The target is a plasmid stabilization system protein from Alteromonadaceae.

Target sequence: MPVYRLTNAADEDLEKIIRYGIRHFGESSAIEFYEGLLSVLNAITNSPDQYPFAFTAHEKFQKAVYESYAVFFVQKPEYIEITRVLRKENYNQLLD

Starting antibody Fv, numbered sequentially along each chain: VH: EVQLQESGTELVKPGASVKISCKASGYTFPFYEMHWVKQRPEQGLEWIGYIKAVFGRLKYNEKFKVKATLTADQSSSTAYMQLNSLTSEDSAVYFCKRQVFYFLSYAYWGQGTTLTVSS VL: DIELTQSPSSLSASLGGKVTITCKASQDAGDDVGWYQHKPGKGPRLLIHYTDNLQPGIPSRFRGSGSGRDYSFSISNLEGGDIATYYCLQDRKPTTFGGGTKLEIK

Here is the predicted structure of the unmutated complex.
Amino acid sequence: MPVYRLTNAADEDLEKIIRYGIRHFGESSAIEFYEGLLSVLNAITNSPDQYPFAFTAHEKFQKAVYESYAVFFVQKPEYIEITRVLRKENYNQLLD
Amino acid sequence: EVQLQESGTELVKPGASVKISCKASGYTFPFYEMHWVKQRPEQGLEWIGYIKAVFGRLKYNEKFKVKATLTADQSSSTAYMQLNSLTSEDSAVYFCKRQVFYFLSYAYWGQGTTLTVSS
Amino acid sequence: DIELTQSPSSLSASLGGKVTITCKASQDAGDDVGWYQHKPGKGPRLLIHYTDNLQPGIPSRFRGSGSGRDYSFSISNLEGGDIATYYCLQDRKPTTFGGGTKLEIK
């Protein structure tokens, strides 16, 4: 059984990141970046409690950093939900 | 190294069902799209759909939405396609293909499974 | 869906010659067109992606071009190993393929 899943927003975030990588750095570099990001997702599922918490006015979530990006997630009873994957300059408005 | 090993050739009767397998190795199976493609000599290649197990994502070509059912078993790194209510139109070679989004250059293909539907 | 009309459906040519295959899309394909080689008993092999980008290890005698709705693929200095069926494809919602072109060499 998968130990995590993406929201629609996170899936769209990933697609944008990959398209950007292909356009600006080429397919080989974009694949390497994507595989590194997947490794971070694996690390989250193995030890989710090691990651710092973050809050908005309405939600509690956790953050893992990879390169210039942050992976935002929440722990659910049976899986880890990846809610957003955002570049650092794009997520400061999300946090308190 | 990425390898996709499909199940062997199938000979089946009309009206039956068949389940074709694609065993993957050399990569983190649940994180990549596994696509299925139908090839007939005179009709060329047709895309059936894909599954990405870790993200709970399934997509089908509307033409195949009733005919095909895509599943995956993460513990065995195996993708499956079940074809129902077989007719002679389902006789074809079926390929599995691993792909990452728009990275066509990183697509890997299985060897193909030949399905023959005859009485 | 974007339909691809590939022509011709078959070709016969001489060793050392050149062939050209065309692929017309029903709507703008955004340069997301690739070309595959398929030989019996083997999986399809990607030759060109993004219209004109050669895959690593593919000889430069294979070429792609085009934009919008009109795409071309050519093979120069034909060799016996080029006997195959060639397909165009596009990967913009959902993936679709051209009808294929069977190449024979005399």

Every structure and binding outcome that follows comes from a model, and none has been measured.

## Trial 1: Heavy-chain 31 and 102, light-chain 50

After heavy-chain Phe31→Met and Tyr102→Asn, with light-chain Tyr50→Val, the predicted affinity for the target is about the same. In CDR-H1, Phe31 rests on the target's Tyr4 and Leu38. The flexible methionine keeps both, reaches target Leu6 and Tyr34, and hydrogen-bonds to Tyr34 through the backbone. In CDR-H3, Asn102 still touches target Arg19 but gives up the tyrosine's packing and hydrogen bond with Glu15, while the CDR-L2 valine loses touch with target Ile22. Gains and losses may simply cancel. The starting design remains the running best.

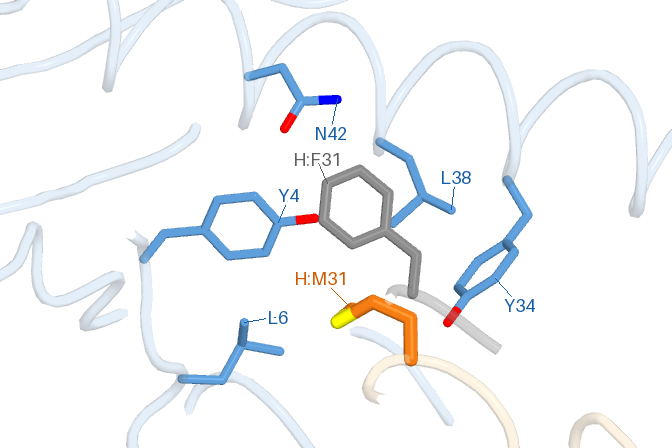
Heavy-chain Phe31→Met beside target Tyr4, Leu6, Tyr34 and Leu38, with the old side chain gray, the new one orange and the target's residues blue. In every panel, a dashed line is a polar contact in that particular model; a bond that most other predictions lack is treated as absent in the text.

## Trial 2: Heavy-chain 100

Following heavy-chain Val100→Gln, the complex is predicted to be less stable. This CDR-H3 valine sits against Ile31 and Tyr34 on a target helix. The variant has no reliable pose, so we cannot read its new contacts. But an amide wants hydrogen-bond partners, and a largely nonpolar patch probably offers too few. We keep the valine.

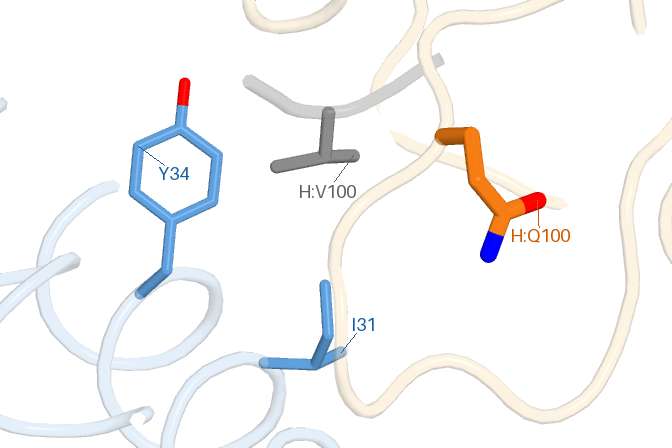
Heavy-chain Val100→Gln, laid onto the earlier pose, near target Ile31 and Tyr34.

## Trial 3: Heavy-chain 32, 102 and 103

Carrying heavy-chain Tyr32→Glu, Tyr102→Val and Phe103→Asp, the binder is predicted to bind less well than the running best. Again the model cannot place it with confidence, so consider what the old residues do. Tyr32 hydrogen-bonds to target Glu35, Tyr102 engages target Glu15 and Arg19, and Phe103 covers target Ile18, Ile22, Ala30 and Ile31. We would be putting one carboxylate beside another, and a further charge on a greasy surface. Either could hurt, though this trial cannot apportion the blame. Nothing is carried forward.

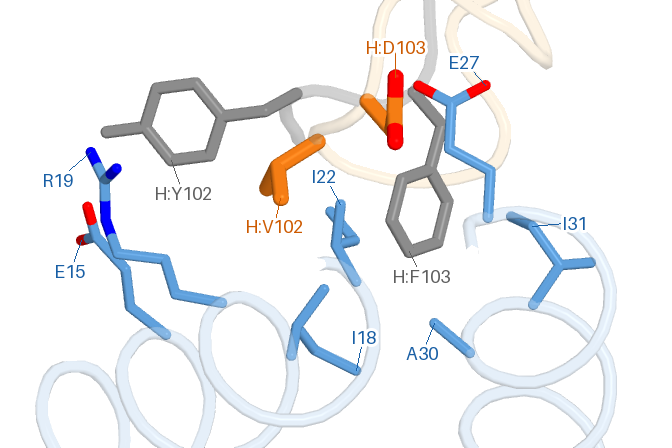
Heavy-chain Phe103→Asp and Tyr102→Val, laid onto the earlier pose, with target Glu15, Ile18, Arg19, Ile22, Ala30 and Ile31.

## Trial 4: Heavy-chain 31

After heavy-chain Phe31→Leu, the computed affinity is essentially unchanged. Leucine holds on to target Leu38, lets go of Tyr4 and gains a backbone hydrogen bond with Tyr34. Elsewhere, heavy-chain Tyr102 loses its hydrogen bond to target Glu15. Position 31 seems not to need a ring, since another sizeable hydrophobic side chain serves about as well. The running best stands.

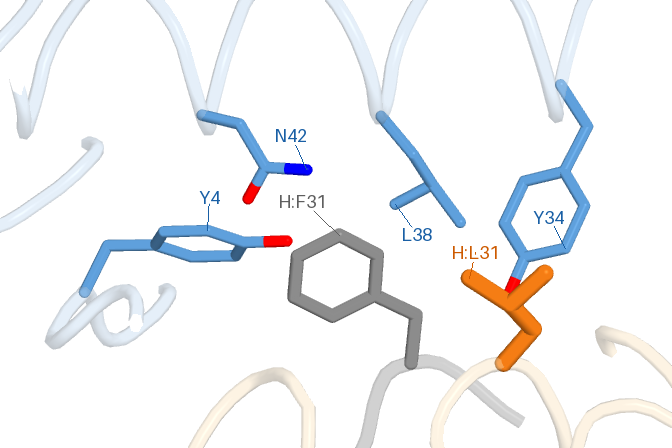
Heavy-chain Phe31→Leu near target Tyr4, Tyr34 and Leu38.

## Trial 5: Heavy-chain 57, 103 and 106

Following heavy-chain Arg57→Leu, Phe103→Leu and Tyr106→Gly, the modelled complex is about equally stable. Yet look at how much goes. In CDR-H2, position 57 loses its hydrogen bond to target Asn8 and its packing on Asp11. Leu103 retains only target Ile22, and Gly106 gives up the tyrosine's hold on target Glu27, Ser28 and Ile31.

The pose shifts, and heavy-chain Lys52 finds a salt bridge with target Asp11. That may compensate a little, but the contacts do not really explain the tie. We stay with the starting design.

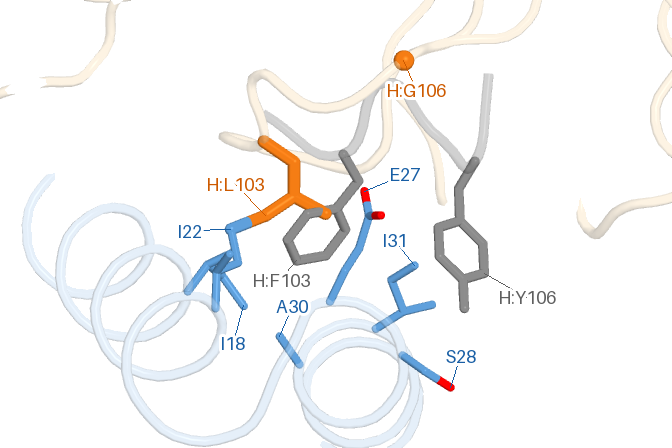
Heavy-chain Phe103→Leu and Tyr106→Gly with target Ile18, Ile22, Glu27, Ser28, Ala30 and Ile31.

## Trial 6: Heavy-chain 31, 54 and 105

Carrying heavy-chain Phe31→Val, Val54→Ser and Ser105→His, the binder is impaired in predicted binding. No dependable pose emerges. In the running best, Phe31 and the CDR-H2 residue Val54 both lean on target Tyr4, while Ser105 in CDR-H3 hydrogen-bonds to target Glu27. Shrinking Phe31 and making position 54 polar could strip the cover from Tyr4, and histidine may be too bulky for the serine's place. We cannot separate these possibilities, and all three mutations are dropped.

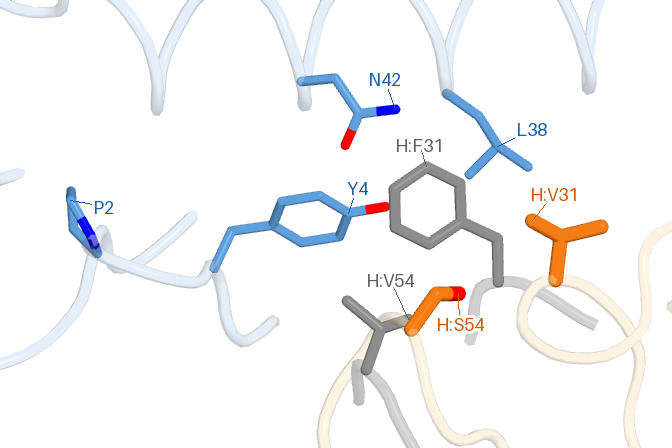
Heavy-chain Phe31→Val and Val54→Ser near target Pro2, Tyr4 and Leu38.

## Trial 7: Light-chain 50

After light-chain Tyr50→Phe, the expected affinity stays about where it was. The ring packs against target Ile22 with or without its hydroxyl, which suggests that the hydroxyl adds little here. Nearby on the target, Glu15 gains a salt bridge from light-chain Lys93 and loses its hydrogen bond with heavy-chain Tyr102. The tyrosine at position 50 stays.

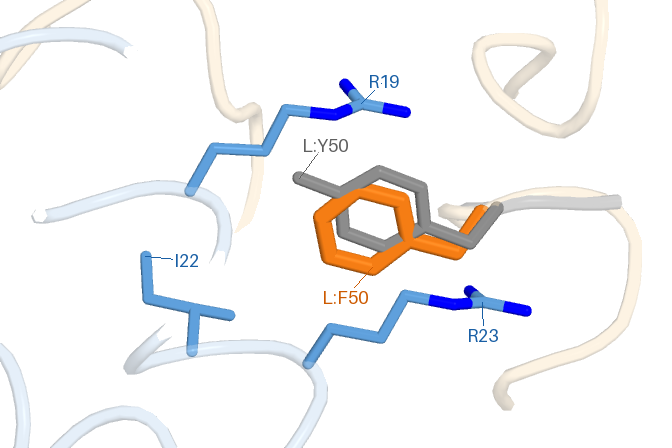
Light-chain Tyr50→Phe, with the old binder laid onto the new pose, beside target Arg19, Ile22 and Arg23.

## Trial 8: Light-chain 49

Following light-chain His49→Ile, the complex is computed to be about as stable as before. This framework histidine hydrogen-bonds to target Glu27, whereas isoleucine makes no lasting contact. The bond between heavy-chain Tyr102 and target Glu15 disappears once more. Neither seems to be worth much, perhaps because water can satisfy these polar groups just as well. The running best is unchanged.

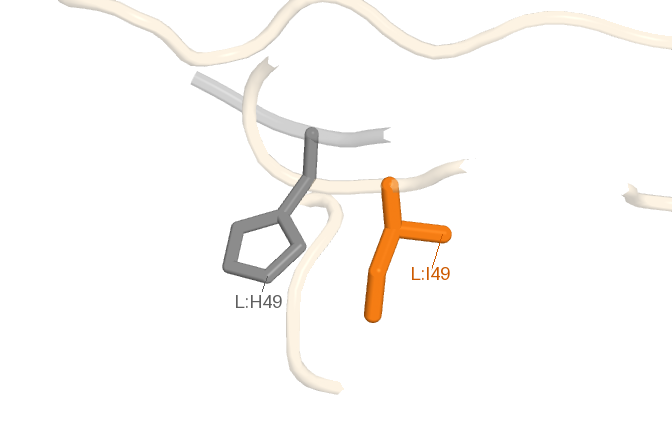
Light-chain His49→Ile, with the old binder laid onto the new pose and no target residue close enough to draw.

## Trial 9: Heavy-chain 101, 104 and 105

Carrying heavy-chain Phe101→Ser, Leu104→Ile and Ser105→Lys, the binder is expected to bind more weakly than the running best. Its pose is too uncertain to interpret. All three positions lie in CDR-H3, where Phe101 packs against target Ile18 and Tyr34, Leu104 only grazes target Glu27, and Ser105 hydrogen-bonds to that glutamate. Trading a well-packed ring for a small polar group is a natural suspect, but no variant tests that alone. These mutations are set aside.

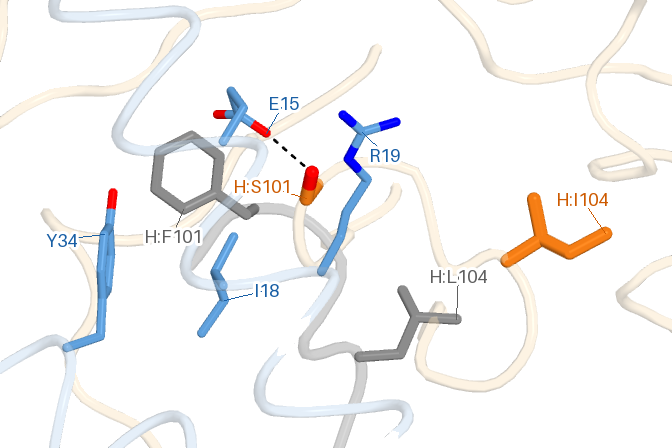
Heavy-chain Phe101→Ser and Leu104→Ile with target Glu15, Ile18, Arg19 and Tyr34.

## Trial 10: Heavy-chain 57, 100 and 106

After heavy-chain Arg57→Lys, Val100→Phe and Tyr106→Val, the predicted affinity is higher. Where valine touches only target Ile31 and Tyr34, Phe100 extends to Ile18, Ile22 and Ala30 as well, bridging two helices. Lys57 exchanges the hydrogen bond to target Asn8 for a salt bridge with Asp11. Val106 leaves target Ser28 and Ile31, but still packs on Glu27 and adds a backbone hydrogen bond to it.

The neighbors adjust too: heavy-chain Phe55 reaches target Leu14, while heavy-chain Phe103 comes off target Ile18. Fuller hydrophobic packing at position 100 is an appealing explanation and fits the glutamine result, but the credit belongs to the set. All three mutations enter the new running best.

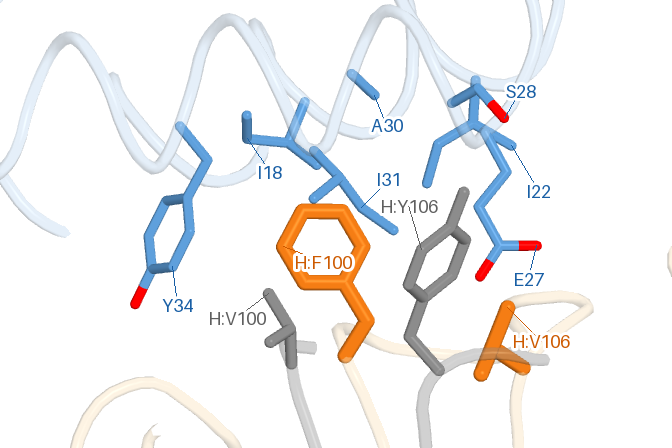
Heavy-chain Val100→Phe and Tyr106→Val with target Ile18, Ile22, Glu27, Ala30, Ile31 and Tyr34.

## Trial 11: Heavy-chain 102

Following heavy-chain Tyr102→Ser, the complex is predicted to be more stable. By now the tyrosine only packs against target Glu15, and the serine merely brushes target Arg19, so the interesting changes are around it. Arg19 trades its salt bridge with light-chain Asp32 for one with light-chain Asp91, and gains a backbone hydrogen bond with heavy-chain Phe101. Light-chain Lys93 pairs with target Glu15, although heavy-chain Ser105 loses its bond to target Glu27.

Removing the ring plausibly lets these charged partners meet. Asparagine and valine brought no gain here, but they came with other mutations and in an earlier background. Ser102 is carried forward.

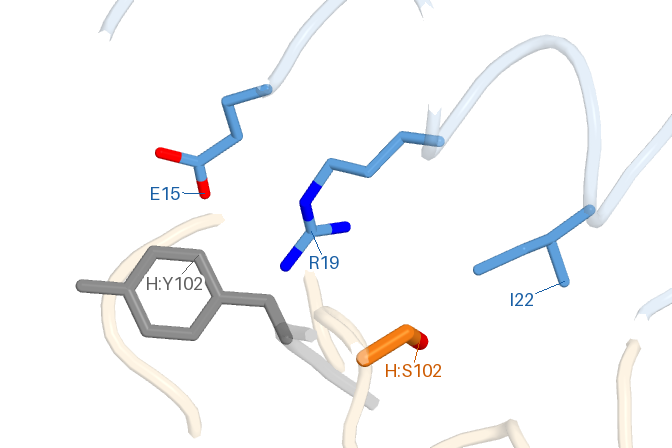
Heavy-chain Tyr102→Ser beside target Glu15, Arg19 and Ile22.

## Trial 12: Heavy-chain 52

Carrying heavy-chain Lys52→Leu, the binder improves on the running best in predicted binding. At this CDR-H2 position, lysine and leucine alike make only glancing contact with target Tyr34. What changes is that nearby heavy-chain Phe55 now also packs against target Leu41. One reading is that removing an unpaired charge beside a hydrophobic patch lets the loop settle more snugly. Leu52 joins the running best.

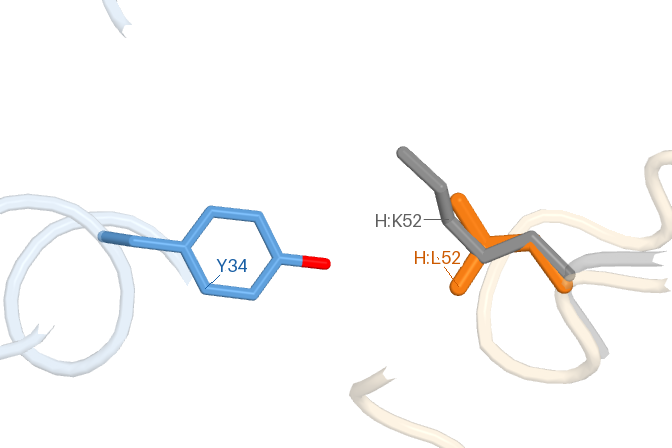
Heavy-chain Lys52→Leu near target Tyr34.

## Trial 13: Light-chain 92

After light-chain Arg92→Tyr, the modelled affinity is much the same. Neither side chain at this CDR-L3 position makes a persistent contact with the target. A salt bridge between light-chain Asp31 and target Arg23 is lost, apparently at little cost. We keep the arginine.

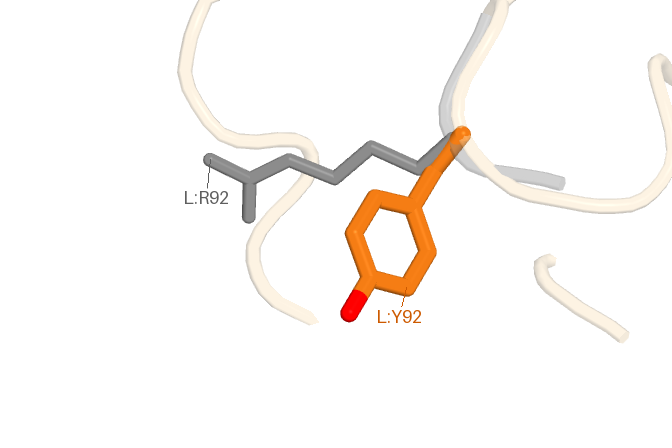
Light-chain Arg92→Tyr, with no target residue close enough to draw.

## Trial 14: Heavy-chain 53 and 100, light-chain 50

Following heavy-chain Ala53→Leu and Phe100→Ile, with light-chain Tyr50→Asn, the complex is predicted to be far less stable. Ile100 falls back to target Ile31 and Tyr34, the original valine's footprint, and abandons Ile18, Ile22 and Ala30. Leu53 in CDR-H2 loses the alanine's faint touch on target Pro2. Light-chain Asn50 only skims target Ile22 and Arg23, where the tyrosine packs against Arg23.

The pose shifts as well. Heavy-chain Phe101 loses its packing on target Ile18 and its bond with Arg19, and heavy-chain Phe103 moves onto those residues, evidently without making up the loss. This fits the idea that position 100 prefers a large ring, though the other mutations may share the blame. None is kept.

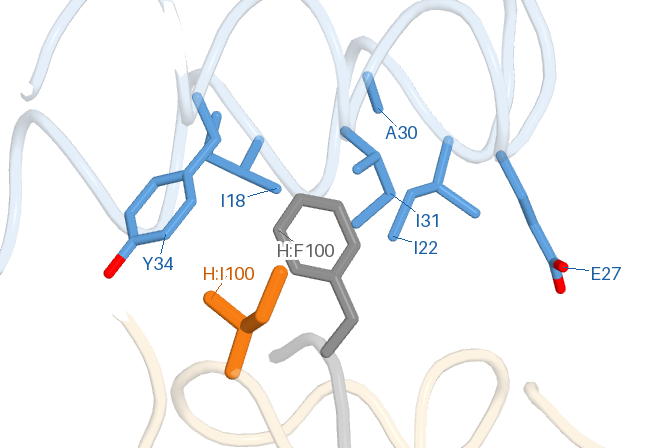
Heavy-chain Phe100→Ile with target Ile18, Ile22, Ala30, Ile31 and Tyr34.

## Trial 15: Light-chain 53

Carrying light-chain Asn53→Lys, the binder is essentially unchanged in predicted binding. This CDR-L2 position has no stable contact with the target before or after, so the added charge presumably faces water. The running best stays as it is.

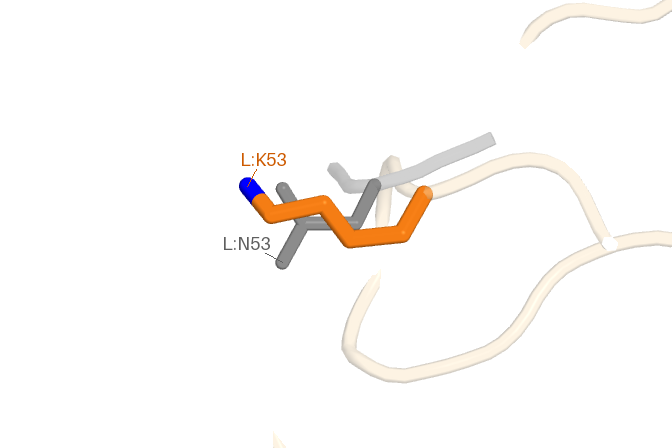
Light-chain Asn53→Lys, with no target residue close enough to draw.

## What this target wants

The best design overall comes from trial 12. It carries heavy-chain Lys52→Leu, Arg57→Lys, Val100→Phe, Tyr102→Ser and Tyr106→Val, with the light chain untouched. Its modelled interface is confident, and it is predicted to bind far better than the starting design.

Final sequence: VH: EVQLQESGTELVKPGASVKISCKASGYTFPFYEMHWVKQRPEQGLEWIGYILAVFGKLKYNEKFKVKATLTADQSSSTAYMQLNSLTSEDSAVYFCKRQFFSFLSVAYWGQGTTLTVSS VL: DIELTQSPSSLSASLGGKVTITCKASQDAGDDVGWYQHKPGKGPRLLIHYTDNLQPGIPSRFRGSGSGRDYSFSISNLEGGDIATYYCLQDRKPTTFGGGTKLEIK

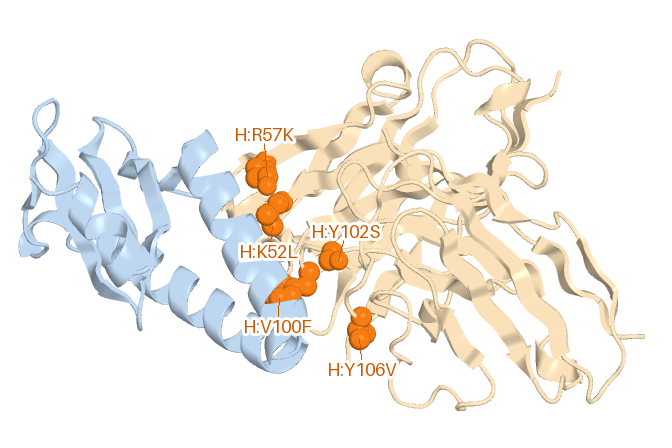
The whole final complex, with the target pale blue, the binder pale orange and the side chains that differ from the start as orange spheres.

So what do the predictions favor? At the center, they favor large hydrophobic side chains. Heavy-chain Phe100 spans target Ile18, Ile22, Ala30, Ile31 and Tyr34, with Phe101 beside it on target Leu14, Glu15, Ile18 and Tyr34. Heavy-chain Phe55 covers a patch running from target Tyr4 and Leu6 to Leu38 and Leu41, supported by Val54 and by position 31, where leucine does about as well as phenylalanine. Close by, heavy-chain position 52 prefers leucine to lysine.

Around that core, they favor matched polar partners: heavy-chain Lys57 for target Asp11, heavy-chain Tyr32 for target Glu35, light-chain Asp91 for target Arg19 and light-chain Lys93 for target Glu15. A small serine at heavy-chain 102 appears to leave room for those last pairings, and heavy-chain Val106 meets target Glu27 with a backbone hydrogen bond. The mutations tried singly at light-chain 49, 50, 53 and 92 make little predicted difference.

They argue against a polar side chain at heavy-chain 100. More tentatively, since the evidence comes from combined mutations, avoid shrinking heavy-chain Phe100 or Phe101, and avoid placing acidic groups on the hydrophobic patch or next to target Glu35.